Client: How does a small helical protein grip a surface where charged arginines sit among greasy methionine, leucine and tryptophan side chains? The target is a MobA-like NTP transferase domain-containing protein from Enterobacterales.

Target sequence: MATDQADALILAAGLSSRMGSWKMMLPYRQGTILDAAINNALGFCSRVVLVTGYRGDELHQRYSGYAQICLVANADYHQGMFSSIRCGVQHIESQHFFLALGDMPCISSSIYAQLWQQRGDYCLIPRFAGGKGHPVLLPQRLIETVQRATPEQNMKQIIQSDEPRYLAVENPAIHWDIDTPEQYRQLPQSVNA

Starting 63-residue minibinder: SFKEALLEFIDRNEDALEEQGFESEFLDALRSDLENEPEFSEEEREEIAREYLELFQEVLEAQ

Predicted complex (target, then binder):
């Protein structure tokens, strides 16, 4: 039941200054970058809350037929990532939830599972080679803090003030987000989908 | 401009880009954003266009 009760909040709302919001719709393996991010999360999580913004109607059209995907439009997406987090946390139903990015297509389901095994009353952040990454695992109690924060605050500040813990993982993919053409070209083209 | 260069590149190479997975719907939406999206500044349009032109050129050269 733990896998059936884990929500993943996936952010897909923002305007990227380098590749636009369209980077999540770039072809990758059998679908798109965002398809891979969602499918990897659903390989462990029971449910995805997908927060959309810029050109969100096209994403809603793409994902509207999937019962495990709760589509949430953030009209204030231009205010930045934190506004999308605040928008999406209202739809979290699990006692712990993941915060994940739609432009990180290589976060395997096993990374979600490893973090889940170490869940507790704290934020849990994966690390590889000393660097922090995604997804982060958050207790539900932080939702109230996030909702009471001003739009100028950010999620990093909230997490750091809650004394987060870290989990060493042996996978560099927790750092791989797509911001440039070079990063897109360097993605693994693994055949085992 | 990079926008003009990108749009011309897409026009000349649409079939090759589609073979690489860049569907015509995606290419049309990118074209529409670069031409018509009011939330992009001129500088943002040029940066986005430059990044996609570089990507598409490299993807087709790898073939």
């Amino acid at each position: 039941m733990a896998t059936d009760q884990a929500d993943a909040l996936i952010l897909a709302a923002g305007l990227s200054s380098r590749m636009g919001s369209w980077k999540m719709m770039l072809p990758y393996r059998q679908g798109t970058i965002l398809d891979a991010a969602i499918n990897n999360a659903l390989g462990f999580c029971s449910r995805v809350v997908l927060v959309t913004g810029y050109r969100g109607d096209e994403l809603h059209q793409r994902y509207s037929g999937y019962a495990q995907i709760c589509l949430v439009a953030n009209a204030d997406y231009h205010q930045g990532m934190f506004s999308s987090i605040r928008c999406g946390v209202q739809h979290i139903e699990s006692q712990h939830f993941f915060l994940a990015l739609g432009d990180m297509p290589c976060i395997s389901s096993s990374i979600y599972a490893q973090l889940w095994q170490q869940r507790g009353d704290y934020c849990l952040i994966p690390r590889f080679a000393g660097g922090k990454g995604h997804p982060v695992l958050l207790p539900q109690r932080l939702i109230e803090t996030v909702q009471r924060a001003t739009p100028e605050q950010n999620m990093k500040q909230i997490i750091q003030s809650d004394e987060p813990r870290y989990l060493a993982v042996e996978n560099p993919a927790i750092h791989w987000d797509i911001d440039t053409p070079e990063q897109y070209r360097q993605l693994p083209q693994s055949v085992n989908a | 401009s990079f926008k003009e260069a990108l749009l011309e590149f897409i026009d000349r190479n649409e079939d090759a880009l589609e073979e690489q997975g860049f569907e015509s719907e995606f290419l049309d939406a990118l074209r529409s954003d670069l031409e018509n999206e009011p939330e992009f500044s001129e500088e943002e349009r040029e940066e986005i266009a430059r990044e996609y032109l570089e990507l598409f050129q490299e993807v087709l050269e790898a073939q």

Consultant: It has to cover the greasy groups without stranding charges away from water. All structures and outcomes here are unverified model predictions, not measurements.

Client: Suppose I claim that D33M impairs recognition. True?

Consultant: True, predicted recognition is impaired. The binder's Asp33, in helix 2, hydrogen-bonds to target Tyr54 and forms a salt bridge with Arg55. Methionine can do neither, which may be why this candidate has no reliable pose. The starting design remains the parent.

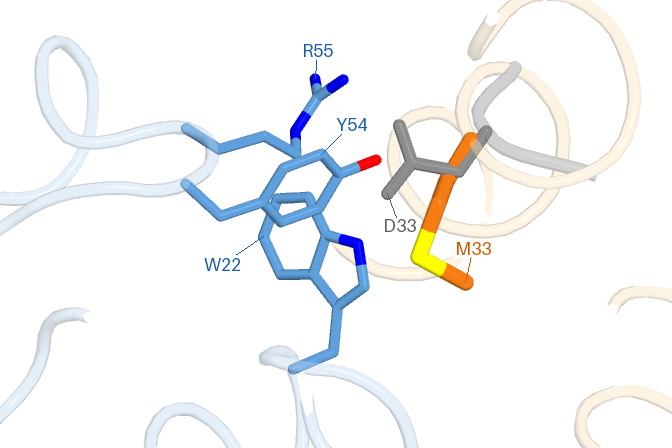
D33M overlaid on the parent's pose near target Trp22, Tyr54 and Arg55, with the old side chain gray, the new one orange and target residues blue. Each close-up shows one of several predicted models, with close polar atoms joined by dashes; the description keeps to bonds found in a majority of the models.

Client: Briefly, S32D and binding?

Consultant: Greatly improves it, as modelled. Ser32 has no steady partner, whereas aspartate pairs with target Arg55, the likely source of the gain. The binder's Asp33 also trades target Tyr54 for Gly20 and the Ser21 backbone. This becomes the parent.

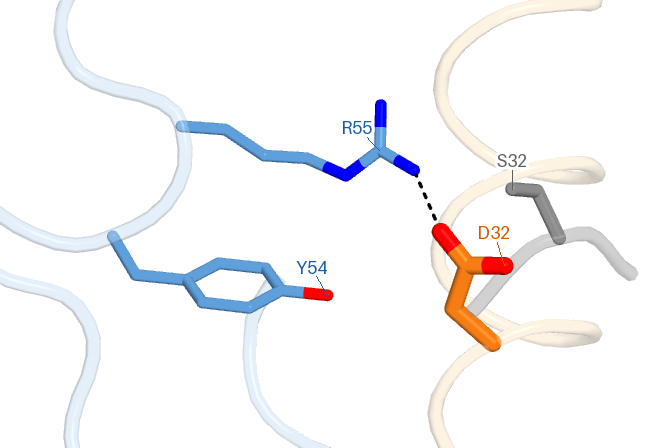
S32D beside target Tyr54 and Arg55.

Client: What is the expected effect of E47H+Y52R?

Consultant: Sharply diminished binding is expected, with no dependable pose. In helix 3, Glu47 only grazes target Arg18, but Tyr52 rests on Met19 and hydrogen-bonds to its backbone. Arginine may suit that greasy spot poorly, though the swaps cannot be separated. Both are dropped.

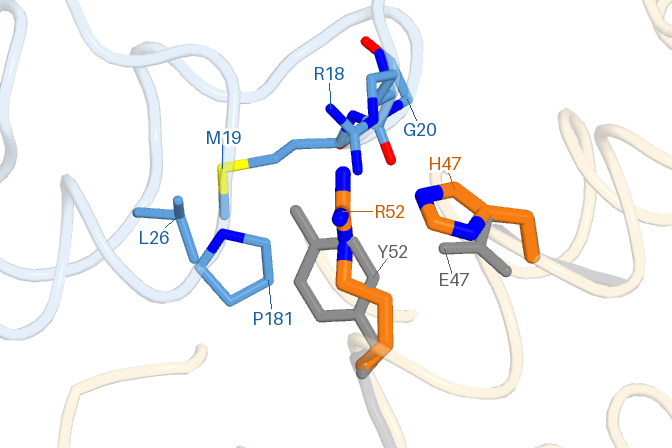
E47H+Y52R overlaid on the parent's pose near target Arg18, Met19 and Leu26.

Client: Does binding survive Q20P+F22W intact?

Consultant: No, it is predicted to weaken greatly, leaving the pose uncertain. The binder's Gln20 brushes target Pro27, and its loop residue Phe22 lies against Leu26 and Pro27. Proline could disrupt helix 1, or tryptophan could be too bulky. The parent stays.

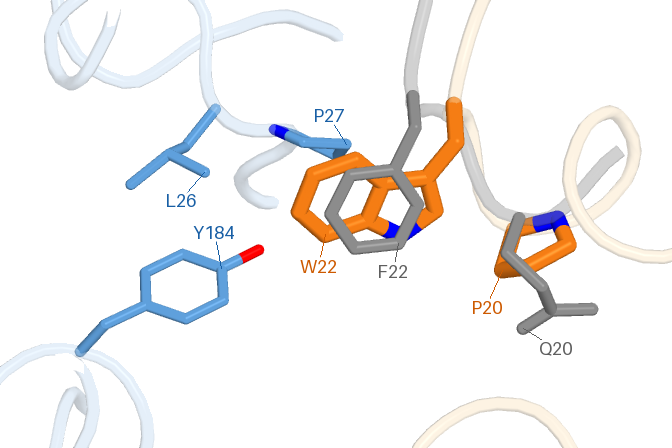
Q20P+F22W near target Leu26, Pro27 and Tyr184.

Client: Does E51R undermine what the parent does well?

Consultant: Yes, severely in the model, which finds no convincing pose. Glu51, in helix 3, pairs with target Arg18 and touches Pro181. Reversing its charge presumably turns attraction into repulsion, so the swap is dropped.

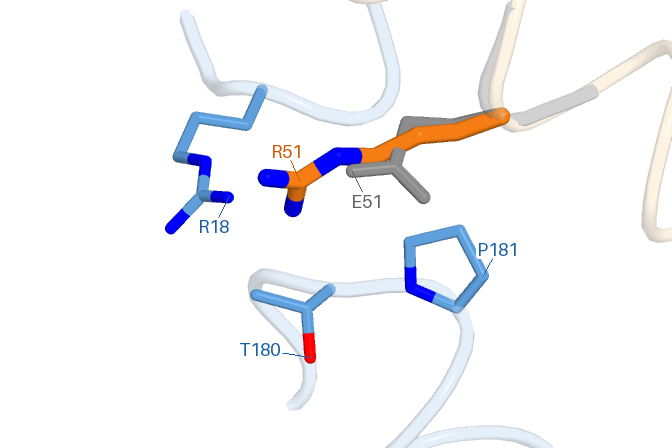
E51R overlaid on the parent's pose near target Arg18 and Pro181.

Client: Your verdict on F26H+Y52L: tighter, looser or the same?

Consultant: Much looser, by prediction, and without a settled pose. Phe26, in helix 2, covers target Met25 and Leu26. Histidine is more polar, while leucine at binder position 52 cannot make tyrosine's hydrogen bond to target Met19. Either could be responsible, and neither is kept.

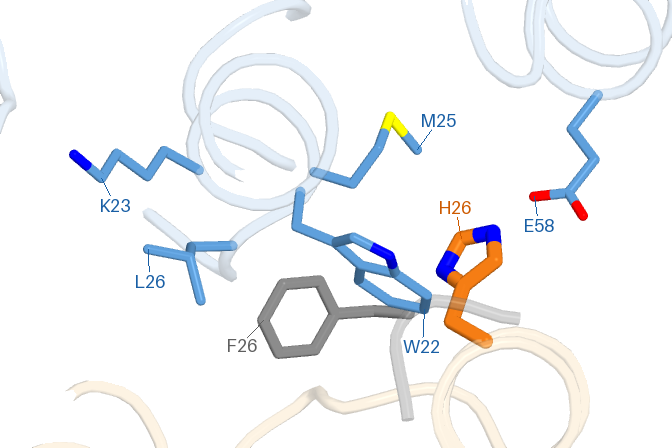
F26H near target Trp22, Met25 and Leu26.

Client: I propose that E25M impairs recognition. True?

Consultant: Not true, predicted recognition improves. Both side chains sit against target Trp22 from helix 2, so the contacts alone don't explain it. Plausibly, nonpolar methionine suits the tryptophan ring better than a carboxylate that prefers water. This is the new parent.

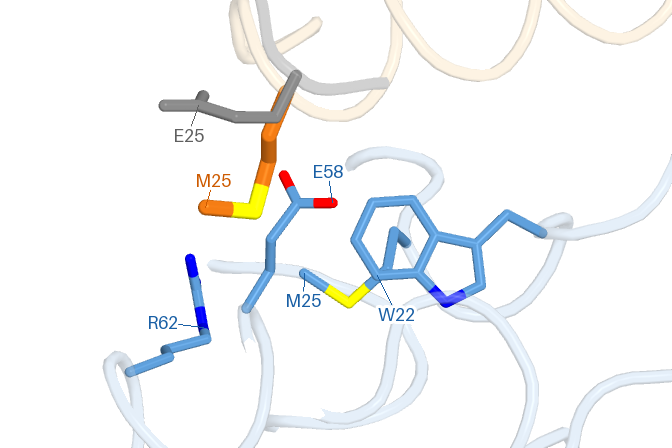
E25M near target Trp22, Met25, Glu58 and Arg62.

Client: In short, E23R and binding?

Consultant: Badly impairs it, the model says. The binder's loop residue Glu23 forms a salt bridge with target Arg62, whereas arginine finds no steady partner. A positive charge is probably unwelcome beside Arg62. The parent stays.

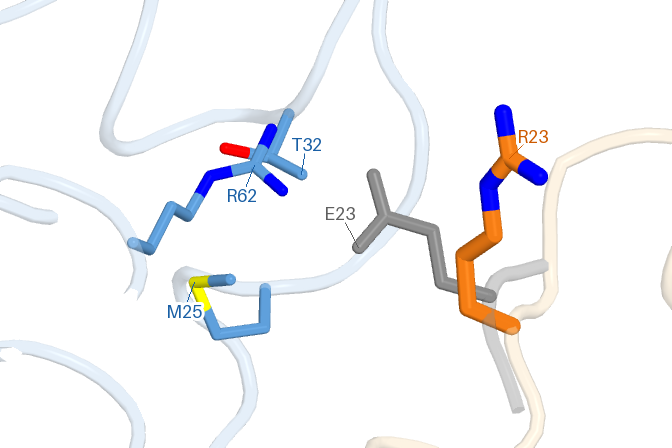
E23R near target Met25, Thr32 and Arg62.

Client: What should I expect from E58Q?

Consultant: Expect greatly diminished binding. The binder's Glu58, in helix 3, pairs with target Arg185, which glutamine hardly reaches. Contacts also shift around helix 2, but with the side chains so alike in size, the missing charge is the likelier cause. It is dropped.

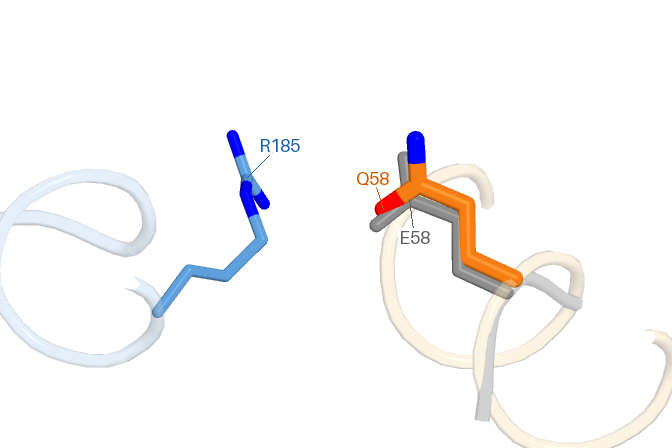
E58Q beside target Arg185.

Client: Does binding come through F22L+E58D intact?

Consultant: No, predicted binding weakens greatly. The binder's Asp58 keeps the bridge to target Arg185, while its Leu22 holds Pro27 but loses Leu26. That hints at a need for the ring, though this pair alone cannot show it. Neither carries forward.

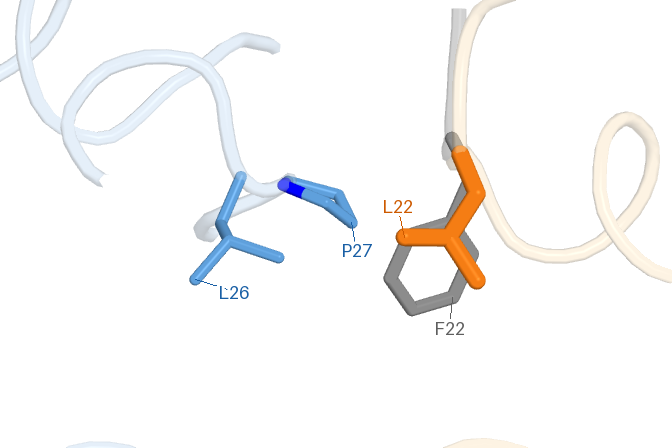
F22L beside target Leu26 and Pro27.

Client: Does E23L+E51D undermine the parent's strengths?

Consultant: No, it is predicted to build on them. Leu23 gives up the bridge to target Arg62 and only skims that residue, Met25 and Thr32. The binder's Asp51 still touches target Pro181 and pairs with Arg18, a bridge Glu51 lacks in this parent. That may outweigh the loss, but neither swap earns credit alone. Both enter the parent.

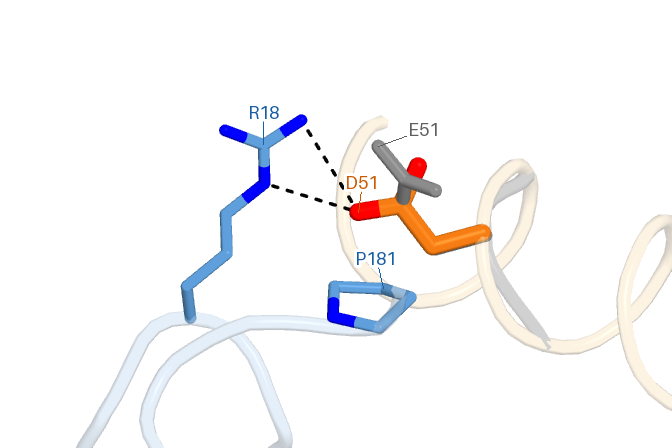
E51D beside target Arg18 and Pro181.

Client: Tighter, looser or the same with F26Y?

Consultant: Far looser, as computed. Tyrosine keeps target Met25 and Leu26 and adds Trp22, although the binder's Tyr52 loses touch with Leu26. Burying a hydroxyl in this greasy patch may cost more than the added contact repays. Phe26 stays.

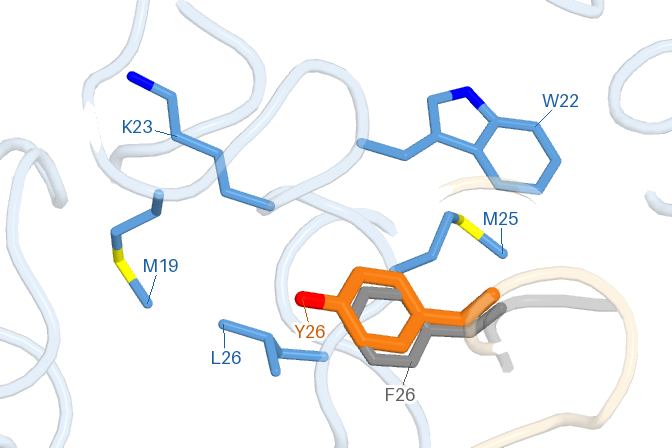
F26Y near target Trp22, Met25 and Leu26.

Client: True or false: L23Y impairs recognition?

Consultant: True, predicted recognition suffers greatly, and no trustworthy pose emerges. Leu23 only skims target Met25, Thr32 and Arg62, so lost contacts explain little. A rigid ring may not fit there. Leucine stays.

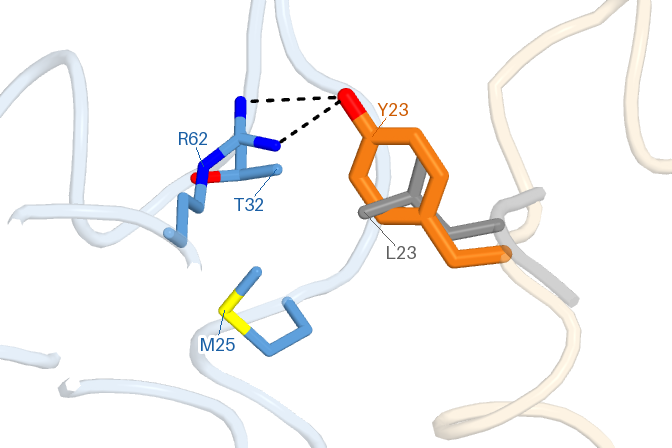
L23Y near target Met25, Thr32 and Arg62.

Client: Briefly, E58D alone and binding?

Consultant: No appreciable predicted effect. Either acid pairs with target Arg185, so charge seems to matter more than length. This also points to F22L as the trouble in the earlier pair, albeit on a different parent. Glu58 stays.

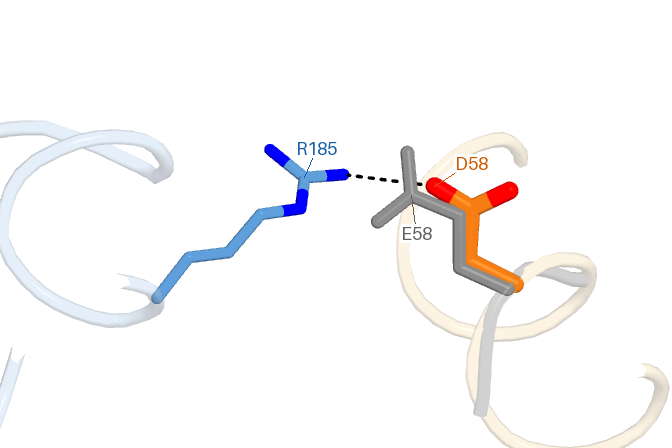
E58D beside target Arg185.

Client: And the expected effect of F22Y?

Consultant: Essentially none is expected. Both rings lie against target Leu26 and Pro27, and this loop position apparently has room for a hydroxyl, unlike binder position 26. Phe22 stays.

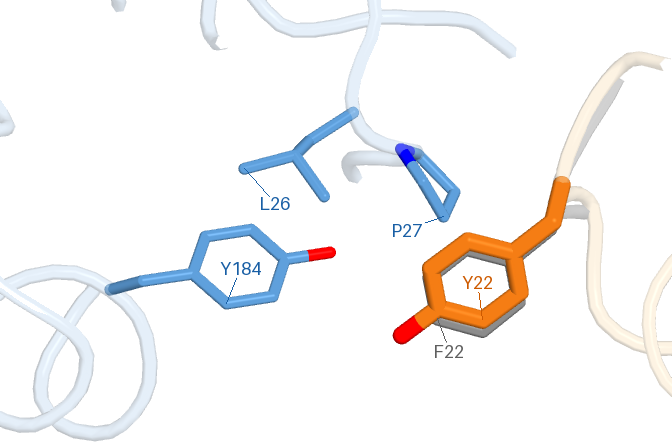
F22Y near target Leu26, Pro27 and Tyr184.

Client: Does binding survive A29R+Y52H intact?

Consultant: No, it weakens greatly in the prediction, with no reliable pose. Ala29, in helix 2, nestles against target Trp22, Tyr54 and Arg55, where arginine could bring crowding and repulsion. Histidine may also disrupt Tyr52's hold on target Met19 and Leu26. The blame cannot be divided, and both are dropped.

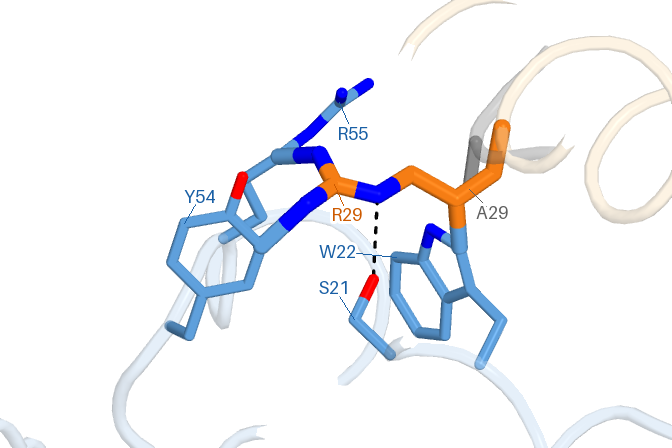
A29R near target Trp22, Tyr54 and Arg55.

Client: Which design comes out best overall?

Consultant: The one carrying E23L+E25M+S32D+E51D, with a confidently modelled interface and far better predicted binding than the start.

Final sequence: SFKEALLEFIDRNEDALEEQGFLSMFLDALRDDLENEPEFSEEEREEIARDYLELFQEVLEAQ

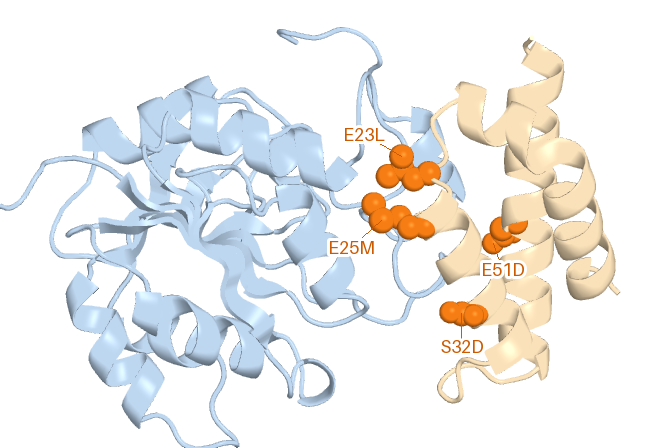
The final complex, with the target pale blue, the binder pale orange and side chains that differ from the start as orange spheres.

Client: So what does this target want from a binder?

Consultant: The predictions favor a nonpolar center flanked by acids. In the center, binder position 22 takes phenylalanine or tyrosine against target Leu26 and Pro27. The binder's Phe26 covers target Met25 and Leu26, and its Met25 covers target Trp22. Ala29 and Tyr52 look worth keeping, though neither is swapped alone.

Around these, the predictions favor acids at binder positions 32, 51 and 58, facing target Arg55, Arg18 and Arg185 respectively, plus Asp33, which ends up hydrogen-bonded to target Ser21. They disfavor arginine at binder positions 23 and 51, tyrosine at 23 and 26, and neutral replacements for the acids at 33 and 58.